The target was heat stress transcription factor A-4a of Raphanus sativus, possibly a single domain of it: MVHEYPKGLCSFYSDIYEVVDDPSLDSIISWSKSNKGFVIWNPQELIEKRIVSRFFCRELSQFISDVELFGFRRVKGSKHMKFTNANFVRGQPDLLKKMQSETSFARFKKRRRAARAKAQVEERLQRLQI

The starting binder was a nanobody, numbered sequentially along its chain: QVQLVESGGGLVQTGGSLRLSCAASGRTQYIFSMGWFRQAPGKEREFVSSINFNDGSTFYANSVKGRFTISRDNAKNTVYLQMNSLKAEDTAVYYCAAPFFGVGGVDNEELYEYWGQGTQVTVSS

This is the structural model for those sequences.
């Protein structure tokens, strides 16, 4: 079934949603039990079936890096590679635009905090007149 | 990882024209906008122009409207800034920039994650 996606959505989000939601791929990659994330069951098959190349990746490590860059958090302690985001929800593709916006804003906030911290360190060093 | 490289800067007389280019390379498949900023000596860096790749929308600082035109070449991931009727106050280092993904903040430089090294434009009388 073709899902209707919000206007202005980066294709990473629609592509990952379609891959996870495709029942023919469930033995390789599927929704998590909570329906709020996904699990990679068979990383080798991701490469062999050219799923990672759909995301312009040649290697699994590049794909995993992109997954995290686009706002997924890797679940610690899971036997399989499991990823989650509160706005990546089965049956709710409308939330993907919110996922995109929140990810972009979080990266902006990190840069702003880093810039402020650097400026404060430089100001203190000037006051010491070393 | 995305790398941006500006070119086309140089020395030009007032009233003249220059065309700047910005070539994007690396993981560019999710870049959907690019912008130009400039910084004159002793001044804050300021917005010049940007383009939204999704709908072709363009934006300009008031100081350059009608004189500068931003455009792009989809095939080469390259954005251009055509600068006409150049003035002495256009003298600056020109930077291209791109957000991590999506369309960025138009004129808010803090929403642009990737930046080029800059190219010098000098406008002489």
């Amino acid at each position: 079934m073709v899902h209707e996606y919000p206007k202005g959505l980066c294709s990473f989000y629609s592509d990952i949603y379609e891959v996870v939601d495709d029942p023919s791929l469930d033995s390789i990659i599927s929704w998590s039990k909570s329906n709020k994330g996904f699990v990679i069951w068979n990383p080798q098959e991701l490469i062999e079936k050219r799923i990672v190349s759909r995301f312009f990746c040649r290697e699994l490590s590049q794909f995993i890096s992109d997954v995290e860059l686009f706002g997924f958090r890797r679940v610690k302690g899971s036997k399989h590679m499991k990823f989650t985001n509160a706005n990546f929800v089965r049956g709710q593709p409308d939330l993907l635009k919110k996922m995109q916006s929140e990810t972009s804003f979080a990266r902006f906030k990190k840069r702003r905090r880093a810039a402020r911290a650097k400026a404060q360190v430089e100001e203190r060093l000037q006051r010491l007149q070393i | 990882q995305v790398q941006l490289v500006e070119s086309g800067g140089g020395l030009v007389q007032t009233g003249g024209s220059l065309r700047l280019s910005c070539a994007a390379s690396g993981r560019t498949q999710y870049i959907f906008s690019m912008g130009w900023f400039r910084q004159a000596p002793g001044k804050e860096r300021e917005f010049v122009s940007s383009i939204n790749f999704n709908d072709g929308s363009t934006f300009y600082a008031n100081s350059v409207k009608g004189r500068f035109t931003i455009s792009r070449d989809n095939a080469k991931n390259t954005v251009y800034l055509q600068m006409n009727s150049l003035k002495a106050e256009d003298t600056a280092v020109y930077y291209c920039a791109a957000p991590f993904f999506g369309v960025g903040g138009v004129d808010n430089e803090e929403l642009y994650e990737y930046w080029g090294q800059g190219t010098q434009v000098t406008v002489s009388s």

The target's site was largely helical. The nanobody's CDR1 lay against Cys10, Phe12, Phe56, Asp66 and Phe70, while CDR3 reached from Leu69 and Phe70 to a helix bearing Gln100, Arg107, Phe108 and Arg111. All structures here were modeled rather than measured, so every effect on binding is a prediction. Below, mutated residues are always the nanobody's, and their contact partners the target's.

The first design put leucine in place of Glu110 and tryptophan in place of Leu111, CDR3 residues that both rested on target Phe108. With these mutations, predicted binding was enhanced, and this became the best design so far. Leu110 added contact with Arg112, and Trp111 spread across Ser104, Phe105 and Phe108. Together they probably buried more of the helix.

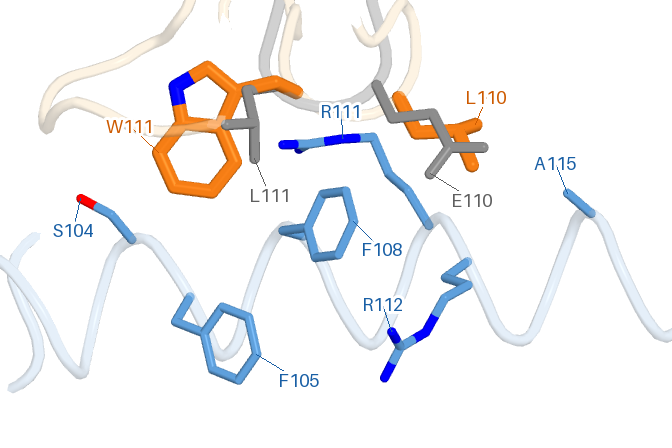
Leu110 and Trp111 near target Phe105, Phe108 and Arg112, with old side chains gray, new ones orange and target residues blue. Each close-up shows one of several predicted models, with close polar atoms joined by dashes; the discussion ignores those that don't recur across predictions.

Next came aspartate in place of Gln29, which touched target Phe56, and methionine in place of Phe100, which touched Leu69 and Phe70. Computed binding was essentially unchanged, and neither was kept. Asp29 traded its packing for a hydrogen bond to Ser11. Met100 covered the same hydrophobic pair plus Arg107, suggesting that a ring was dispensable there.

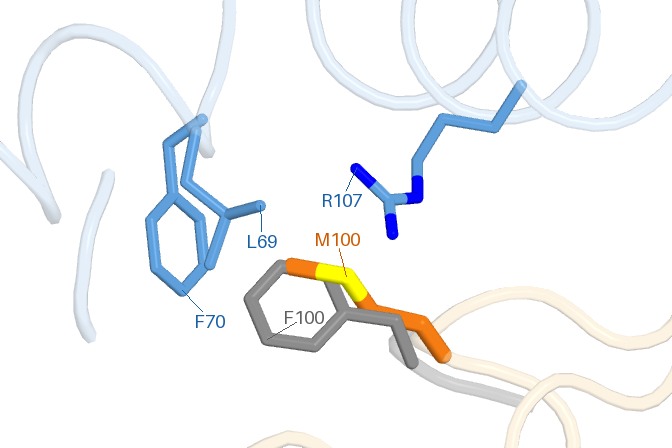
Methionine in place of Phe100, beside target Leu69, Phe70 and Arg107.

Isoleucine in place of Trp111, whose ring lay on target Ser104, Phe105 and Phe108, was classed as neutral for predicted affinity, and tryptophan stayed. Ile111 touched only Phe108, so the ring's wider reach apparently added little.

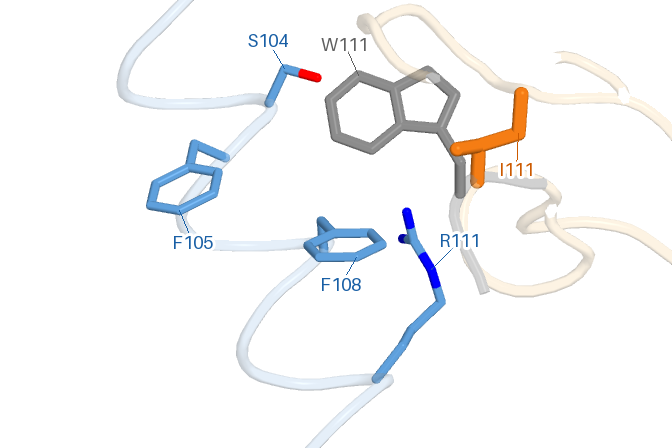
Isoleucine in place of Trp111, near target Phe105 and Phe108.

Serine in place of Phe100, on target Leu69 and Phe70, was paired with glutamate in place of Leu110, on Phe108 and Arg112. This was a large predicted loss for binding. The nanobody could no longer be placed reliably, perhaps because two hydrophobic contacts had turned polar at once.

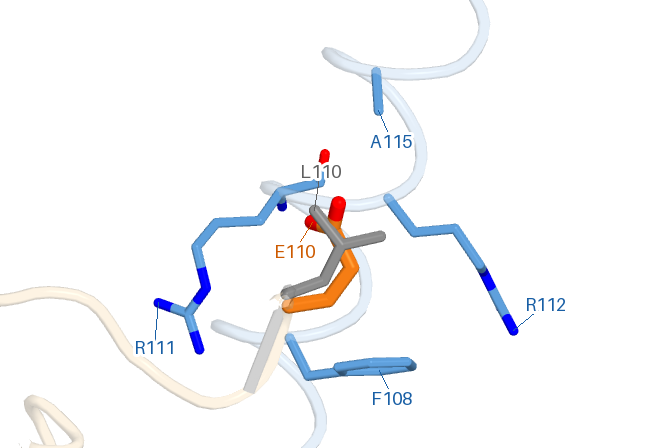
Glutamate in place of Leu110, overlaid on the earlier pose near target Phe108, Arg111 and Arg112.

Another design had arginine in place of CDR2's Asn54, which grazed target Gly8, and tyrosine in place of Phe101, which touched Phe70, Gln100, Thr103 and Ser104. The computed binding outlook was strongly negative, and no dependable pose emerged. A buried hydroxyl or a bulky new charge could have been responsible.

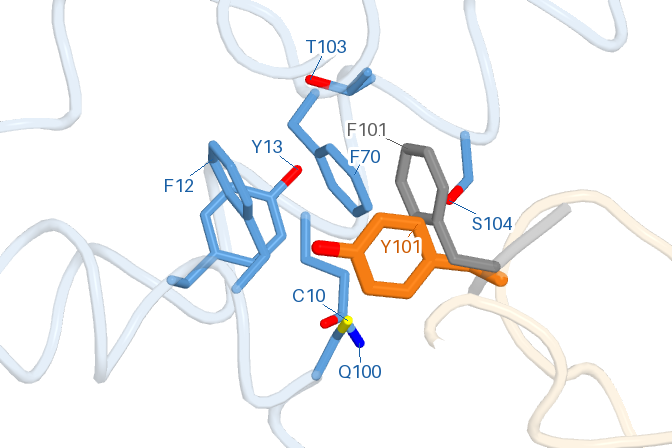
Tyrosine in place of Phe101, overlaid on the earlier pose near target Tyr13, Phe70 and Gln100.

In CDR1, Arg27 formed a salt bridge with target Asp66 and hydrogen bonds to the backbone of Phe55 and Phe56. With tyrosine in its place, modeled binding was diminished. Tyr27 kept the Phe56 bond and gained one to Gln62, which apparently did not repay the lost charge pairing.

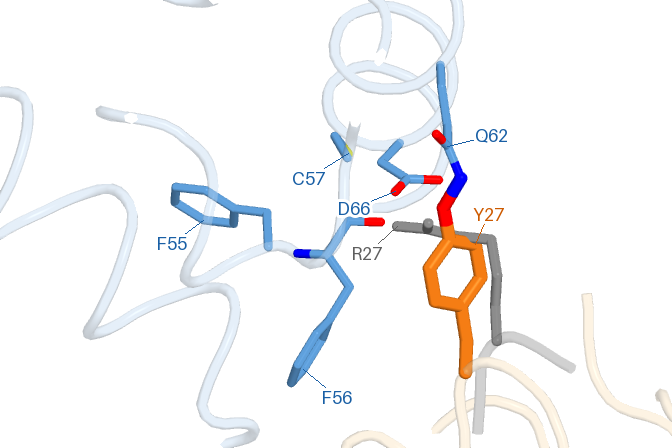
Tyrosine in place of Arg27, near target Phe56, Gln62 and Asp66.

Leucine in place of Phe101, which lay between target Phe70 and the Gln100 helix, came with aspartate in place of Glu113, which paired with Arg107 and Arg111. Predicted binding improved, making this the best design so far. Leu101 met Cys10, Tyr13, Phe70 and Gln100, while Asp113 kept both salt bridges. A better-fitting hydrophobe or a shorter, less mobile acid may have helped.

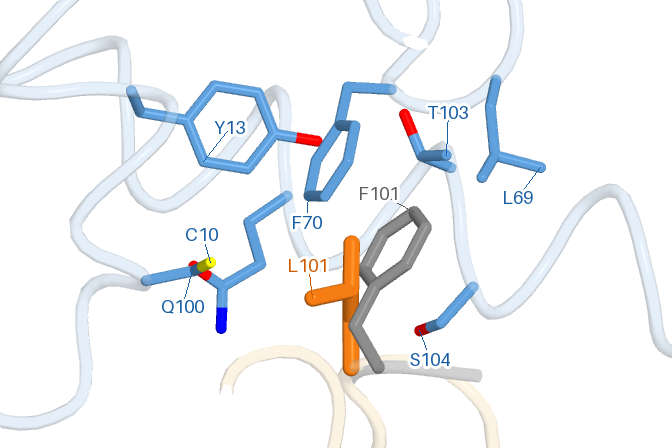
Leucine in place of Phe101, among target Cys10, Tyr13, Phe70 and Gln100.

Aspartate in place of Gly102, which skimmed target Ser104, was combined with valine in place of Leu110, on Phe108 and Arg112. The pair was classed as sharply reducing predicted affinity. Asp102 hydrogen-bonded to Ser104 and Val110 still packed, but the nanobody's Leu101 left Tyr13. Burying an acid may have been costly, though the two effects could not be separated.

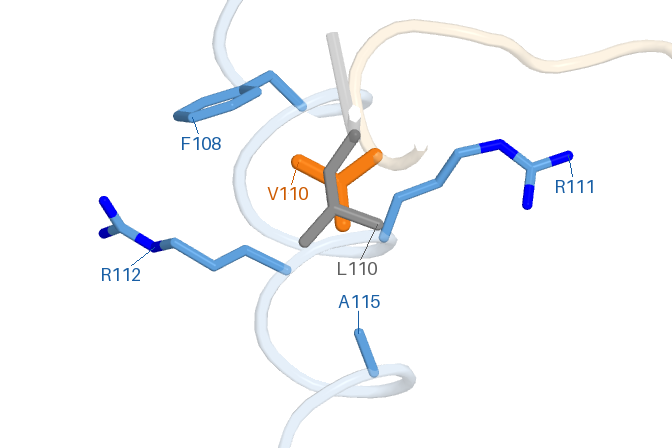
Valine in place of Leu110, near target Phe108, Arg111 and Arg112.

Lysine in place of Tyr30, which rested on target Phe70, was a large loss for computed binding. Lys30 reached Leu69 and formed a salt bridge with Asp66, but left Phe70. An exposed ion pair was probably poor compensation for aromatic packing.

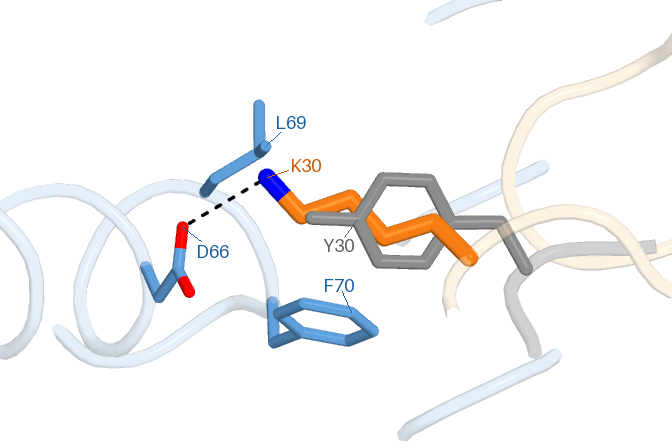
Lysine in place of Tyr30, near target Asp66, Leu69 and Phe70.

Tyrosine in place of Phe100, on target Leu69, Phe70 and Arg107, accompanied phenylalanine in place of Leu101, on Cys10, Tyr13, Phe70 and Gln100. The predicted binding outlook was negative. Tyr100 lost Arg107, and Phe101 moved from Cys10 and Tyr13 toward Thr103, Ser104 and Arg107. Either the hydroxyl or the larger residue at 101 may have fitted less well.

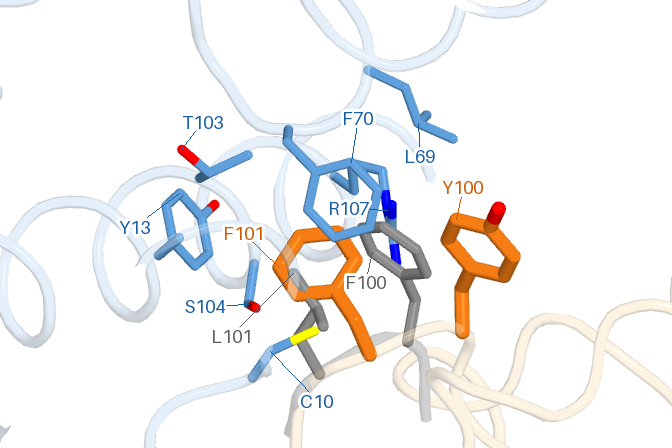
Tyr100 and Phe101 as replacements, near target Tyr13, Leu69, Phe70 and Arg107.

Glutamine was then put in place of both Asn54, which touched target Gly8, and Tyr112, which grazed Arg111. In their presence, modeled binding was greatly diminished and the pose became uncertain. Such light contacts did not explain the result; Tyr112 may have supported CDR3 itself.

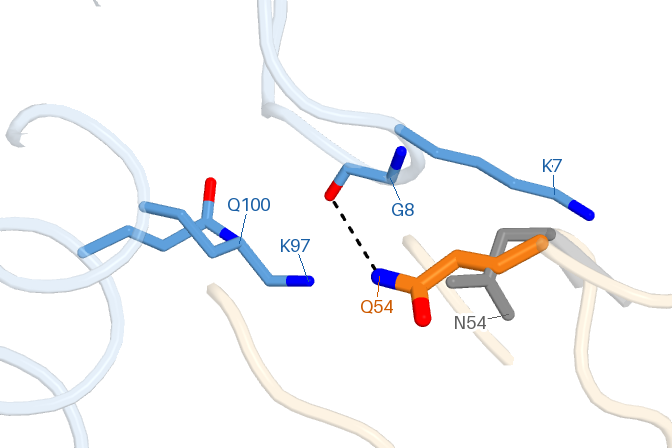
Glutamine in place of Asn54, near target Lys7, Gly8 and Gln100.

When glutamate alone was introduced in place of Leu110, on target Phe108 and Arg112, predicted binding weakened. Glu110 retained those contacts and the backbone hydrogen bond to Arg111, so the likely cost was holding a carboxylate beside an aromatic ring.

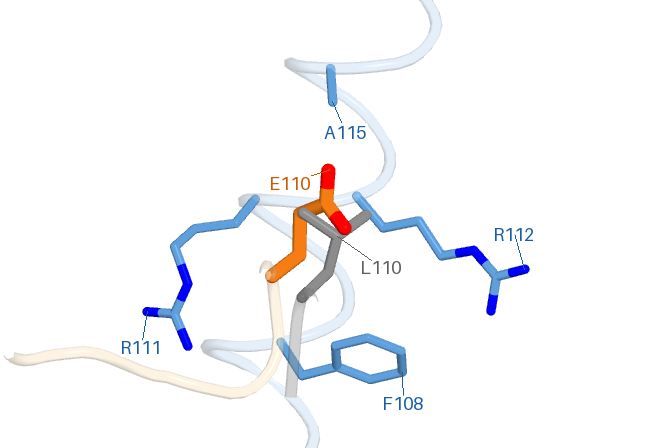
Glutamate in place of Leu110, near target Phe108, Arg111 and Arg112.

Proline in place of Gly102, which only brushed target Ser104, was classed as enhancing predicted affinity and gave the new best design so far. Pro102 packed against Gln100, and its backbone hydrogen-bonded to Ser104. The nanobody's Tyr30 also regained Phe12 and Phe56. Proline probably stiffened the loop in a shape suited to the helix.

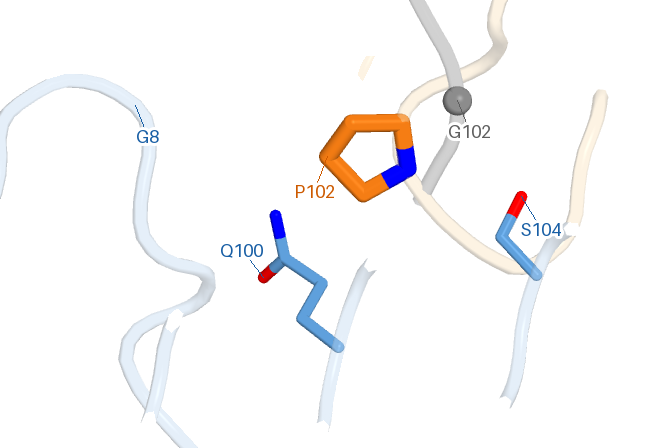
Proline in place of Gly102, near target Gln100 and Ser104.

Leucine in place of Asn108, at the edge of target Phe108, came with methionine in place of Leu110, on Phe108, Arg111 and Arg112. This was a predicted loss for binding. Leu108 found no stable partner and Met110 no longer packed on Arg111, so the added hydrophobic surface may have gone unused.

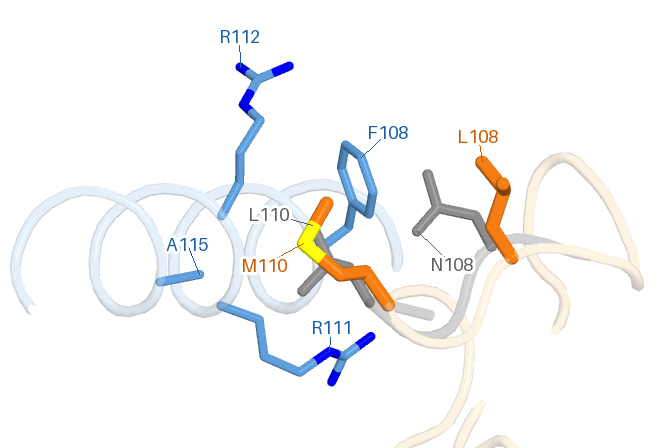
Leu108 and Met110 as replacements, near target Phe108, Arg111 and Arg112.

Glutamate in place of Leu110, which lay across target Phe108, Arg111 and Arg112, was also tried with Pro102 present. The computed binding outlook was negative. Glu110 formed a salt bridge with Arg112 but packed only on Phe108, again suggesting that nonpolar contact mattered more here than complementary charge.

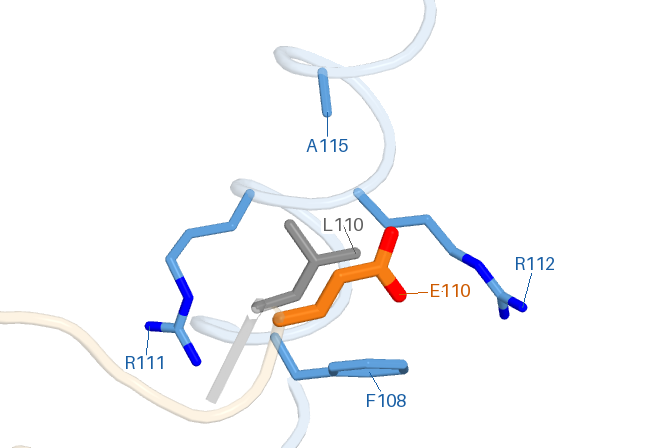
Glutamate in place of Leu110, beside target Phe108, Arg111 and Arg112.

Glutamine in place of Arg27, the partner of target Asp66, was joined by tyrosine in place of Leu110, on Phe108 and its neighboring arginines. Modeled binding was diminished. Tyr110 extended to Ala115, but Gln27 merely grazed Gln62. The lost salt bridge and hydrogen bonds offered a plausible, though not isolated, cause.

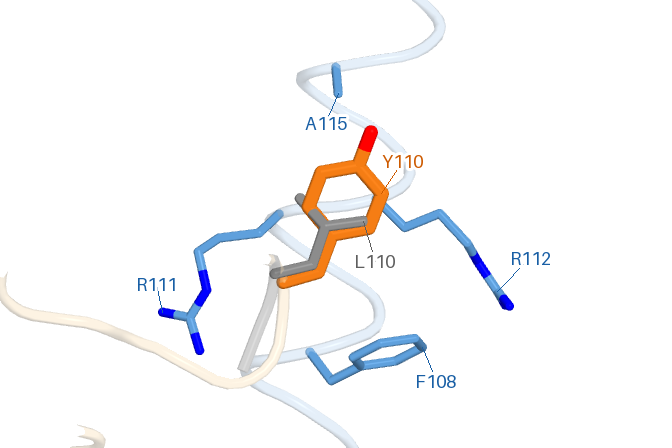
Tyrosine in place of Leu110, near target Phe108, Arg112 and Ala115.

When threonine was introduced in place of Trp111, on target Phe105 and Phe108, with glycine in place of Tyr112, which skimmed Arg111, predicted binding weakened greatly. Both new residues made only glancing contact with Arg111, and the nanobody's Pro102 lost its hydrogen bond. Reduced hydrophobic cover and a looser loop could each have contributed.

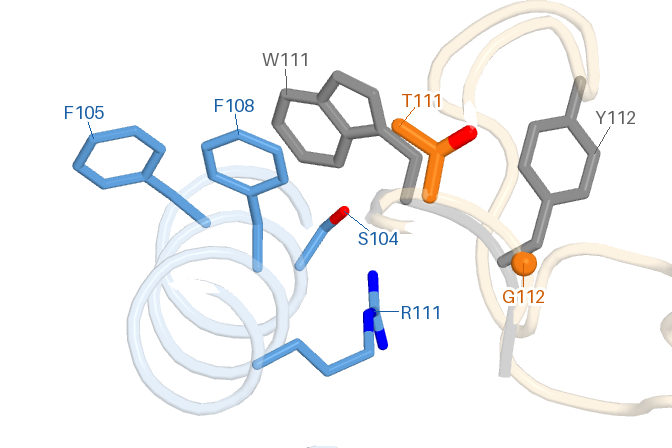
Thr111 and Gly112 as replacements, near target Phe105, Phe108 and Arg111.

Arginine in place of Gln29, on target Phe56, with tyrosine in place of Trp111, on Phe105 and Phe108, was classed as reducing predicted affinity. Both kept their partners, although the nanobody's Arg27 lost its bond to Phe55. The contacts otherwise explained little.

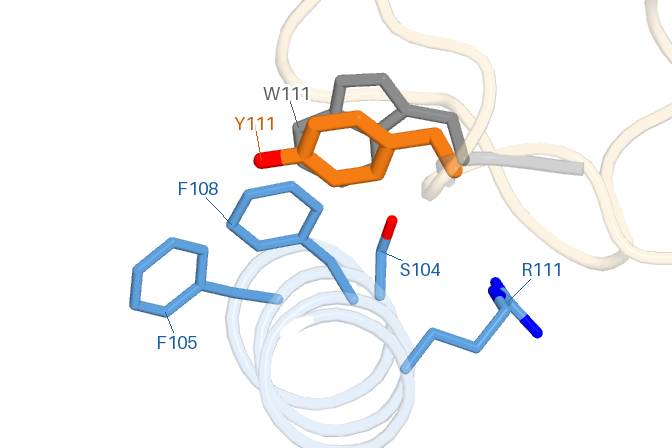
Tyrosine in place of Trp111, near target Phe105, Phe108 and Arg111.

The best design overall carried Leu101, Pro102, Leu110, Trp111 and Asp113. It had a confidently modeled interface and was predicted to bind far better than the starting nanobody: QVQLVESGGGLVQTGGSLRLSCAASGRTQYIFSMGWFRQAPGKEREFVSSINFNDGSTFYANSVKGRFTISRDNAKNTVYLQMNSLKAEDTAVYYCAAPFLPVGGVDNELWYDYWGQGTQVTVSS

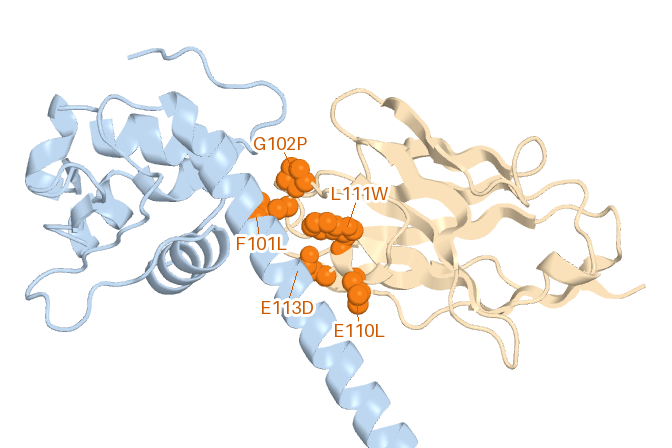
The whole final complex, with the target pale blue, the nanobody pale orange and side chains differing from the start as orange spheres.

For this target, the predictions favored hydrophobic cover over two patches, flanked by charge pairs. Around target Leu69 and Phe70, they favored binder Tyr30, phenylalanine or methionine at 100, and leucine at 101 followed by proline. At target Phe108, they favored leucine at binder position 110 and a sizeable hydrophobe at 111, where isoleucine matched tryptophan. Binder Arg27 suited target Asp66, and an acid at binder position 113 suited target Arg107 and Arg111.

The predictions argued against trading hydrophobic packing for a salt bridge at binder positions 30 and 110, and against removing the charge at 27. Replacing binder Asn54 or Tyr112 also looked risky despite their light contacts, although neither was ever mutated alone.